# A minibinder against RlpA, one side chain at a time

The starting design is an 87-residue minibinder that lays two helices and an acidic loop against the endolytic peptidoglycan transglycosylase RlpA of Ramlibacter cellulosilyticus. All structures and effects on binding here are computed, not measured.

Target sequence: MFMAFAAAQPLPDASTEQAQQVPSELGRGKATWYGAKFHGRRTSSGERFDMHAFTAAHETLPFGTLVRVRNPANGREVVVRINDRAPRLRDRIIDLSRAAASALGFVKAGQAQVVLVER

Starting design: QEEEEDEDYDYDYEEDDFKNIPRYLRNLQYDAEQFLRILLQMMEDGDDEDVEDALDHFRDMTKYIRKQARKFAAAAEEEEEEEEEEQ

A model of the two together, with the target as the first chain:
């Protein structure tokens, strides 16, 4: 006789979760890239920079963090691994390997506006 | 011309690099899979210039992998020779 009918209670409205499925956006801003002149040199993490790998330099993200970099201009994305440090310069938020910039289609332009999303 | 910036002229594996070979290979596999997916997107989009740039990058990536694999194989052969001499 003590059957508690939780189903008889209306659930709290689902509208309170407007941020529940928001992409975990880490930031928006300018990406640049670096390449051959740094190839083989040690990054801040101690790992050697490989311009052919999908890696990136960031001001504060922990080394080893995987970041999805989205280029809204062409709809391309690549996941990069943070292995280096770069200071924030105005609106530049990330400095990508040449391979990552090529995948995102901005090597010739030298820069692109990107969205960083948690992997 | 490229020999000044060619990684195999200045860049050698160190002992720490060798200890992390499985992780290096997994990272490389992940990068290659992403690259191929993105290449397909470029081809579907008809971006011929981007495709050519991506193919040049892929060719350079395979050249680099080949060099690293040869350095790894050479190191393994030296270890085998040392073991045979101890017999």
């Amino acid at each position: 006789m003590f059957m508690a009918f939780a189903a008889a209670q209306p659930l709290p409205d689902a509208s309170t979760e407007q941020a529940q499925q928001v992409p975990s956006e880490l930031g928006r801003g300018k990406a640049t890239w670096y390449g051959a002149k740094f190839h083989g040199r040690r990054t801040s993490s101690g790992e050697r920079f490989d311009m052919h790998a999908f890696t990136a330099a960031h001001e504060t993200l922990p080394f080893g963090t995987l970041v999805r970099v989205r280029n809204p201009a062409n709809g391309r994305e690549v996941v990069v691994r943070i292995n280096d440090r770069a200071p924030r310069l105005r609106d530049r938020i990330i400095d990508l390997s040449r391979a990552a910039a090529s995948a995102l289609g901005f090597v010739k332009a030298g820069q692109a506006q990107v969205v960083l999303v948690e992997r | 011309q490229e020999e000044e910036e060619d990684e195999d002229y200045d860049y050698d594996y160190e002992e720490d690099d060798f200890k992390n070979i499985p992780r290096y290979l997994r990272n490389l596999q992940y990068d290659a899979e992403q690259f191929l997916r993105i290449l397909l997107q470029m081809m579907e989009d008809g971006d011929d210039e981007d495709v050519e740039d991506a193919l040049d990058h892929f060719r350079d990536m395979t050249k680099y992998i080949r060099k690293q694999a040869r350095k790894f194989a050479a190191a393994a052969e030296e270890e085998e020779e040392e073991e045979e001499e101890e017999q």

In the binder's first helix, Asp31, Gln34 and Phe35 gather around target Phe54. In the second, His57, Met61 and Tyr64 line target His52, while Asp53 pairs with target Arg98. The N-terminal loop reaches target Arg42 and Arg48. Residues belong to the binder unless marked as the target's.

## The second helix and the acidic loop

The first mutant has serine in place of Asp16, glutamine in place of Asp50, methionine in place of His57 and arginine in place of Lys67. Predicted affinity improves greatly. Met57 keeps histidine's partners, target His52 and Ala99, and adds target Arg98 and Ser102. Position 50 trades a salt bridge with target Arg76 for contact with target Gly105, while the other two make no lasting contact. Flexible methionine may fit this surface better, but its effect is not isolated. This mutant becomes the baseline, the design from which new mutants are made.

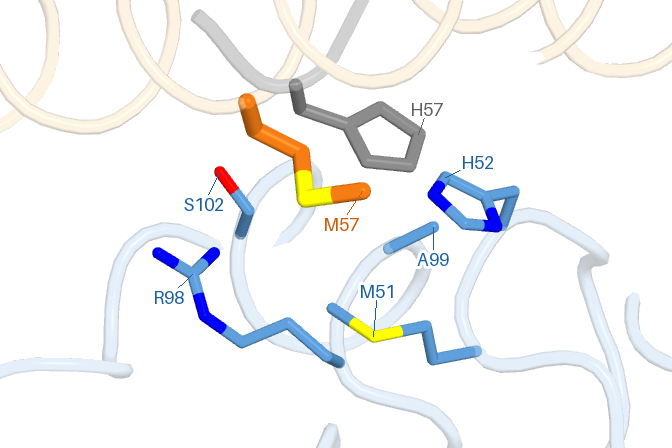
Methionine (orange) in place of His57 (gray), with target Met51, His52, Arg98, Ala99 and Ser102 (blue). Here and below, any dashes link polar atoms that lie close in one sampled model; the text counts only contacts that most of the models share.

With alanine in place of Glu3, aspartate in place of Glu4 and alanine in place of Asp53, the binder is a much weaker predicted hit than the baseline. Only Asp53 held the target, and alanine loses its salt bridge to target Arg98 and hydrogen bond to target Ser102. That probably explains why the binder shifts.

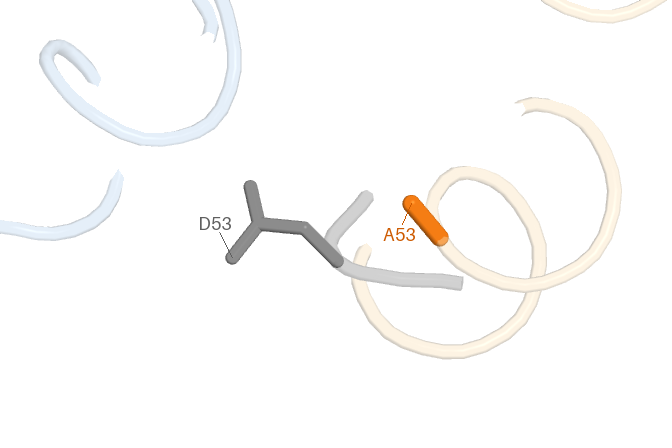
Alanine in place of Asp53, with no target residue close enough to draw.

The model says aspartate in place of Glu5 and leucine in place of Asp17 greatly weaken the interface. Position 5 has no steady partner, but leucine cannot keep Asp17's salt bridge to target Arg48, and the binder moves. Even a loop charge may be an anchor.

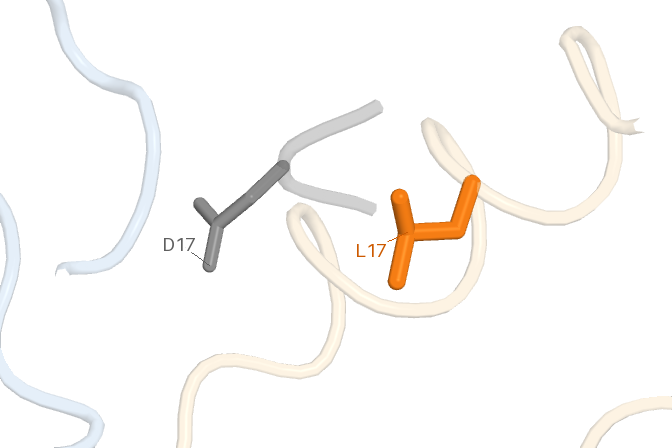
Leucine in place of Asp17, with no target residue in range.

## The helices across target Phe54 and Ser102

Leucine in place of Phe35 and glutamate in place of Gln50 are expected to make a far looser binder. Phe35 spanned target Phe54, Ser102 and Ala103; in the shifted complex, the smaller leucine only grazes the first. Glu50 leaves target Gly105 and brushes target Arg76. Either change could be responsible.

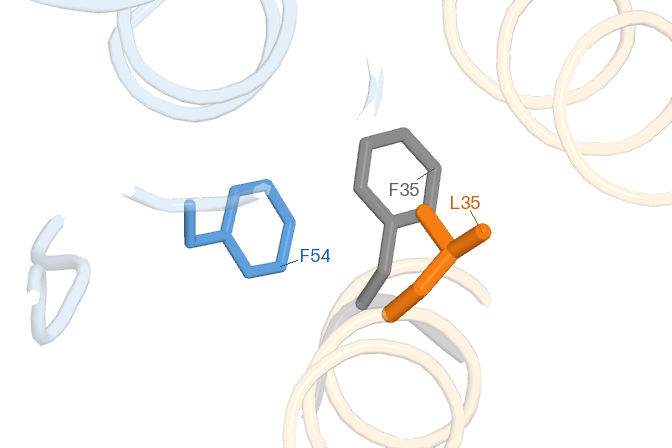
Leucine in place of Phe35, beside target Phe54.

Predicted affinity after threonine in place of Gln34 and glutamate in place of Asp53 is sharply reduced. Gln34 lay against target Phe54, and Asp53 engaged target Arg98, Ser102 and Val107. The mutant cannot be placed reliably, so its contacts offer no explanation.

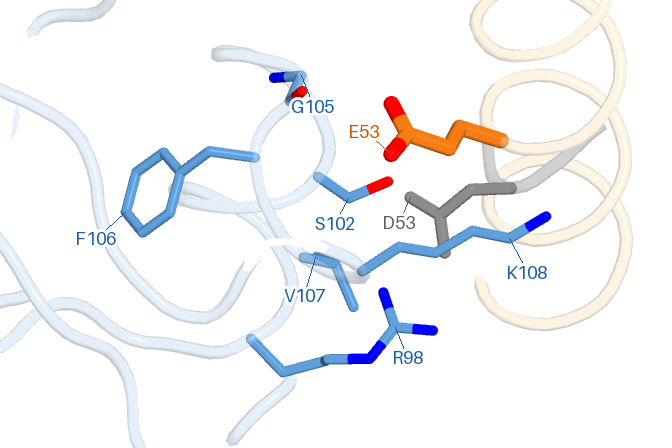
Glutamate in place of Asp53, overlaid near target Arg98, Ser102 and Val107.

The binder with tyrosine in place of both Glu3 and Glu52 is a much weaker computed hit. Glu52 only skimmed target Lys108, and neither tyrosine finds a lasting partner. Elsewhere, Tyr13 leaves target Arg48 and Phe35 leaves target Ser102, but the mutated positions' own contacts hardly explain the loss.

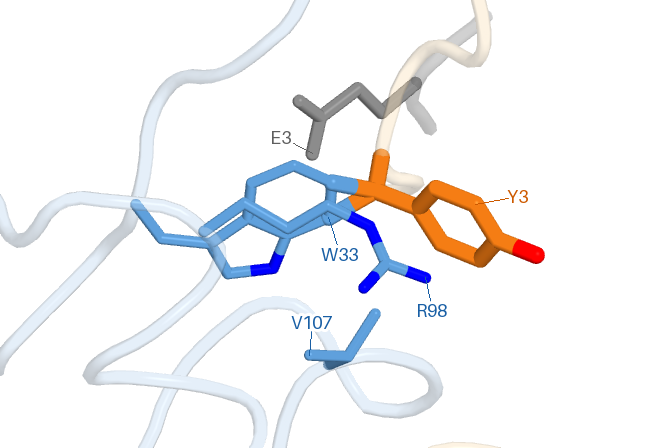
Tyrosine in place of Glu3, with target Trp33, Arg98 and Val107.

In the model, tyrosine in place of Asp31 and leucine in place of Ile38 severely weaken the interface. Asp31 hydrogen-bonded to the backbone of target Phe54, and Ile38 rested on target Ala103. No dependable arrangement emerges; perhaps a bulky ring cannot stand in for a short carboxylate.

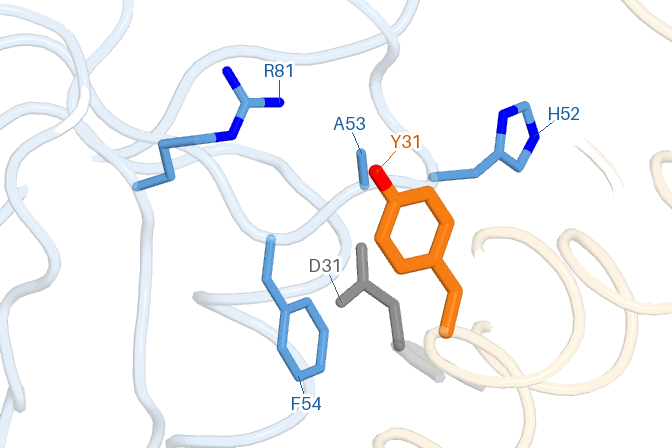
Tyrosine in place of Asp31, overlaid near target His52, Ala53, Phe54 and Arg81.

Leucine in place of both Phe35 and Met57 is predicted to loosen binding greatly. The binder shifts, and Leu35 again scarcely reaches target Phe54. Branched Leu57 keeps target Ala99 and Ser102 and adds target Ala103, but loses target His52 and Arg98. Hydrophobicity alone does not seem to preserve the fit.

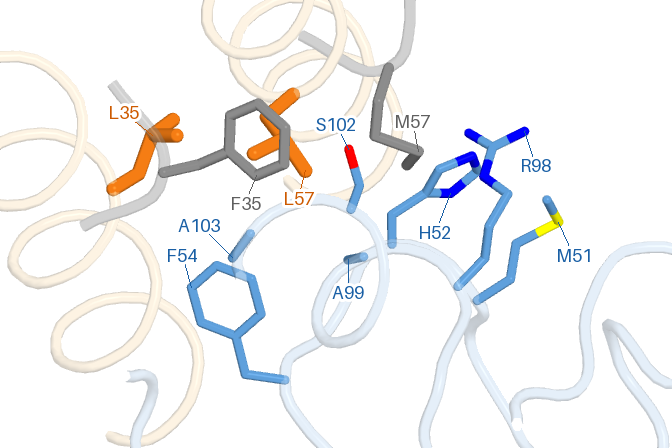
Leucines in place of Met57 and Phe35, with target His52, Phe54, Arg98, Ala99, Ser102 and Ala103.

## Around target His52 and Arg76

Next come glutamine in place of Tyr9, valine in place of Asp31, phenylalanine in place of Gln34 and serine in place of Tyr64. Modelled affinity falls steeply. The mutations replace side chains that met target Phe54, along with the ring covering target His39, Asp50 and His52. Without a trustworthy placement, the cause stays open.

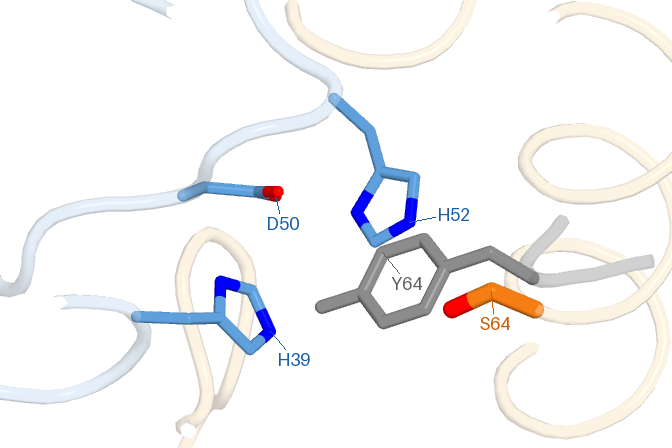
Serine in place of Tyr64, overlaid near target His39, Asp50 and His52.

With valine in place of Leu28, tryptophan in place of Glu49, asparagine in place of Gln50 and glutamine in place of Tyr64, the binder is a far weaker predicted hit. It shifts, and the first three positions lose their modest contacts. Gln64 keeps only target Asp50, suggesting that a broad ring better suits the neighbouring target histidines.

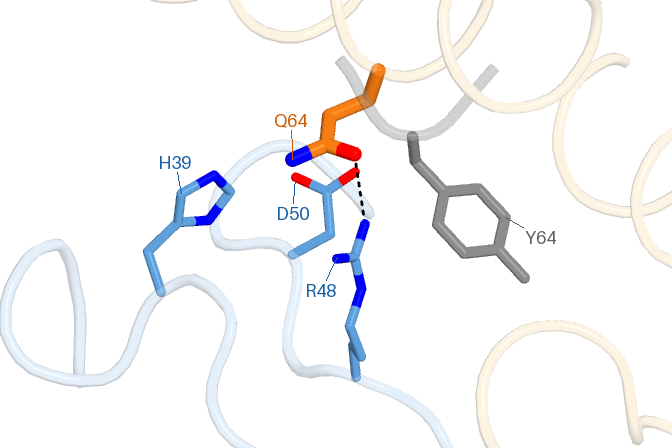
Glutamine in place of Tyr64, with target His39, Arg48 and Asp50.

The model says asparagine in place of Asp31, tyrosine in place of Phe35, lysine in place of Gln41 and phenylalanine in place of Met61 greatly weaken the interface. Asn31 keeps the backbone bond, and Tyr35 gains one to target His52 while leaving target Ser102 and Ala103. As the binder moves, position 61 loses target His52 and Ala99, and Asp53's salt bridge breaks. A new hydrogen bond apparently does not repay these losses.

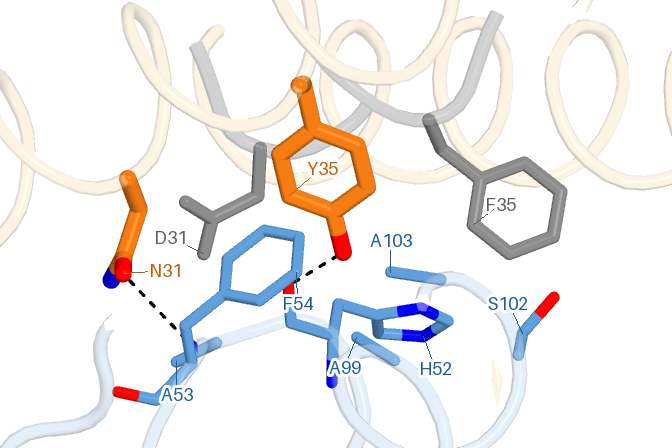
Tyrosine in place of Phe35 and asparagine in place of Asp31, with target His52, Ala53 and Phe54.

Leucine in place of Gln1, glycine in place of Asp31, phenylalanine in place of Met42 and aspartate in place of Glu49 are expected to give a much looser binder. Met42 lay on target Arg76 and Ala103, but the new placement is uncertain. Removing Asp31's side chain is one plausible cause.

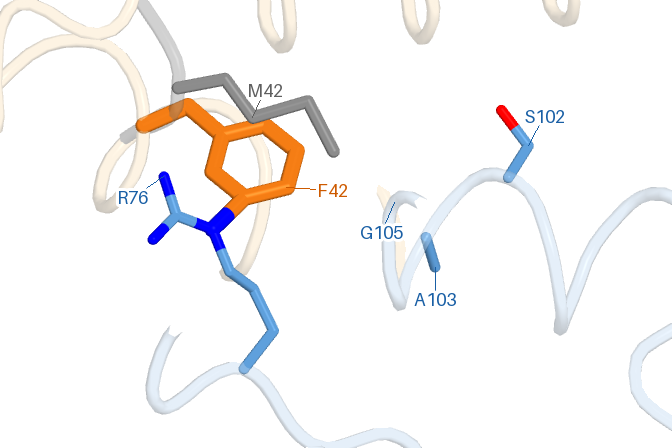
Phenylalanine in place of Met42, with target Arg76, Ser102, Ala103 and Gly105.

Computed affinity after threonine in place of Gln34 and glutamate in place of Gln50 is greatly reduced. Yet Thr34 still meets target Phe54, Glu50 exchanges target Gly105 for a salt bridge with target Arg76, and Glu49 pairs with target Lys108. The contacts do not explain this result, a warning against trusting added salt bridges.

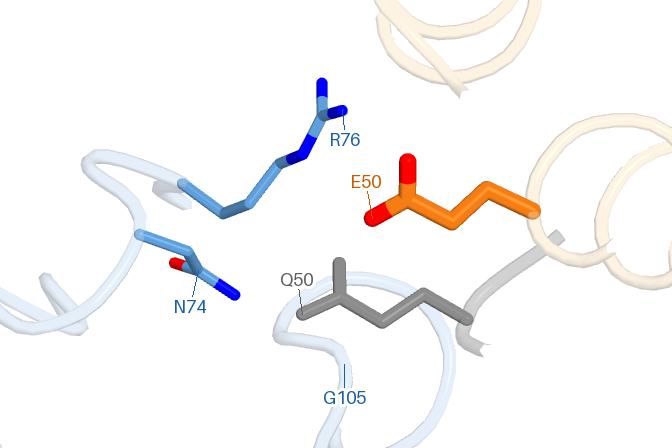
Glutamate in place of Gln50, with target Asn74, Arg76 and Gly105.

## The helical face and its surroundings

The binder with methionine in place of Ile21 and alanine in place of Glu79 is a stronger predicted hit. Neither position steadily touches the target before or after, so the effect is presumably indirect: Leu28 settles on target Ala53, and Glu49 bridges to target Lys108. Both mutations join the baseline.

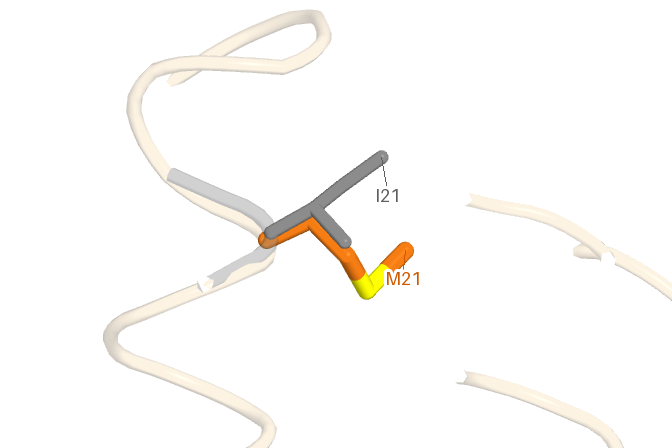
Methionine in place of Ile21, with no target residue near enough to show.

In the model, asparagine in place of Asp31 and alanine in place of Val51 sharply weaken the interface. Position 51 has no steady target partner. Asn31 touches target Ala53 but loses the bond to target Phe54's backbone. A charged carboxylate may hold this site better than an amide, although Ala51 could also disturb the binder's fold.

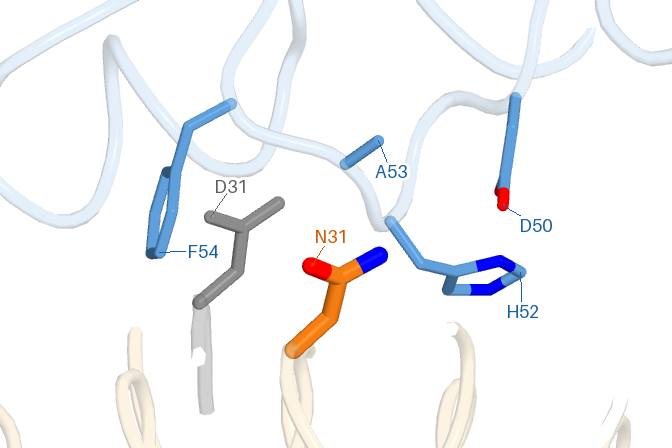
Asparagine in place of Asp31, with target Asp50, His52, Ala53 and Phe54.

Leucine in place of Phe35, glutamate in place of Asp53 and tyrosine in place of Phe58 are predicted to make a tighter binder. Leu35 gives up target Phe54 but this time keeps target Ser102 and Ala103. The longer Glu53 retains aspartate's interactions and also packs against target Ser102, while position 58 stays off the target. Leu35 and Glu53 each appeared in losing mutants, so context seems to matter, though none of the three can be credited alone. All enter the baseline.

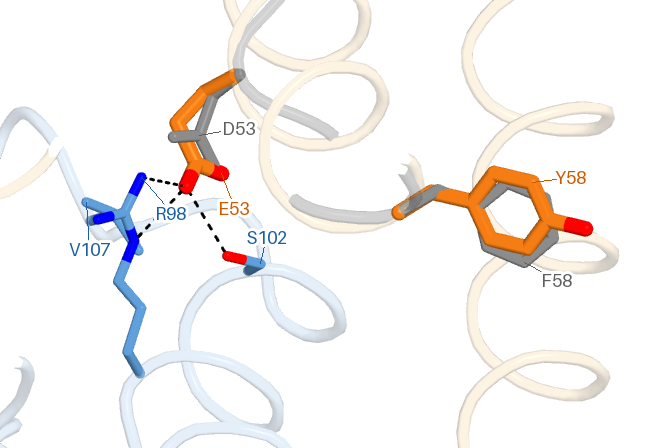
Glutamate in place of Asp53 and tyrosine in place of Phe58, with target Arg98, Ser102 and Val107.

Predicted affinity after alanine in place of Asp31, threonine in place of Gln34 and glutamate in place of Asp60 drops steeply. Asp60 only brushed target His52, whereas the other two held target Phe54. They are the likelier causes, but there is no reliable complex to inspect.

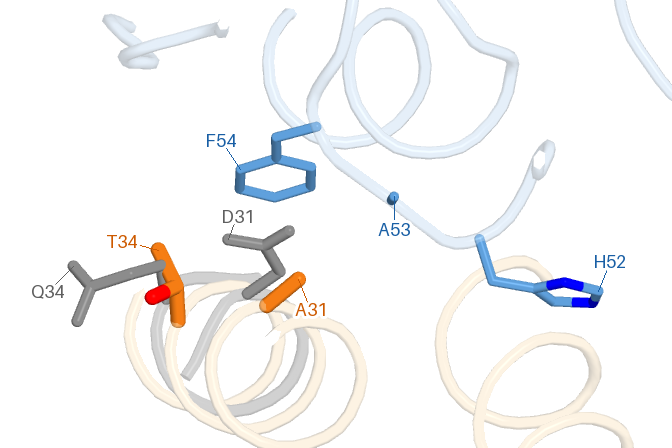
Alanine in place of Asp31 and threonine in place of Gln34, overlaid near target His52, Ala53 and Phe54.

## The loop and the charged rim

With serine in place of both Glu3 and Asp17, arginine in place of Asp31 and aspartate in place of Glu53, the binder is a far weaker modelled hit. Its placement is unresolved. Asp53 served in earlier baselines, so suspicion falls on the reversed charge at 31 and the loss of Asp17, which paired with target Arg42 and Arg48.

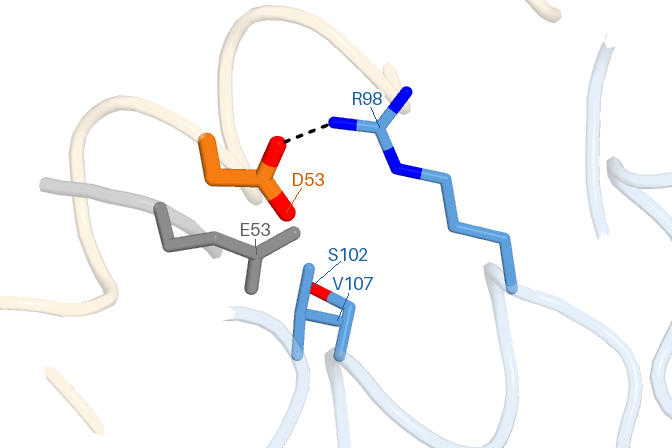
Aspartate in place of Glu53, with target Arg98, Ser102 and Val107.

The model says tyrosine in place of Glu3, phenylalanine in place of Tyr13, methionine in place of Glu49 and leucine in place of Gln50 weaken the interface. Phe13 keeps target Arg48 and adds target Asp50, and Leu50 stays on target Gly105. Neutral Met49 loses the salt bridge to target Lys108, which may contribute.

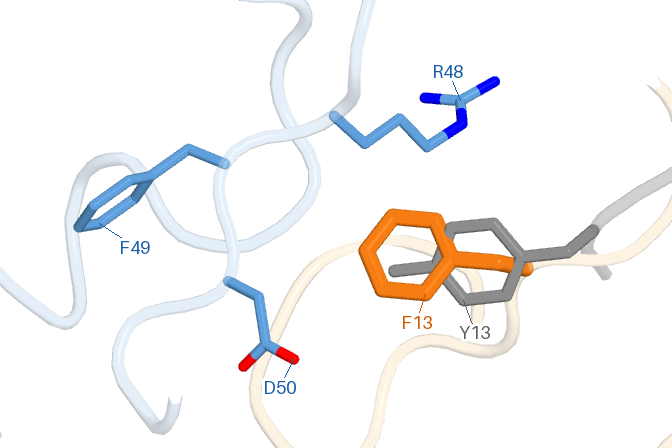
Phenylalanine in place of Tyr13, with target Arg48, Phe49 and Asp50.

## The whole interface

The best design combines Ser16, Met21, Leu35, Gln50, Glu53, Met57, Tyr58, Arg67 and Ala79. It is predicted to bind far better than the start, with a confidently modelled interface.

Final design: QEEEEDEDYDYDYEESDFKNMPRYLRNLQYDAEQLLRILLQMMEDGDDEQVEEALDMYRDMTKYIRRQARKFAAAAEEAEEEEEEEQ

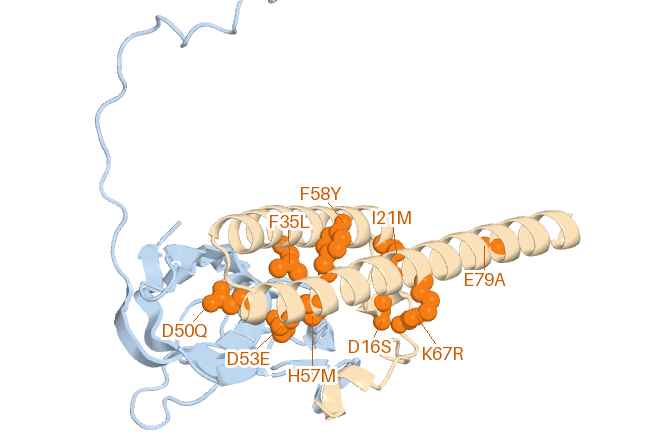
The final complex, with the target pale blue, the binder pale orange and side chains that differ from the start as orange spheres.

The predictions favor aspartate at 31 and glutamine at 34 against target Phe54; every mutant replacing either fares much worse, though always alongside other mutations. They also favor acids facing the target's basic residues: position 17 for target Arg42 and Arg48, 53 for target Arg98 and, more tentatively, 49 for target Lys108. Between these anchors, they favor hydrophobic side chains at 35 and 38 over target Ala103, flexible methionines at 57 and 61 over target His52 and Ala99, and tyrosine at 64 beside the target histidines.

They argue against removing those acids, shrinking Tyr64, or accepting new contacts at the price of displacing the binder, since every shifted complex fares much worse. Conservative swaps at 35 and 53 are best judged together with the mutations that accompany them.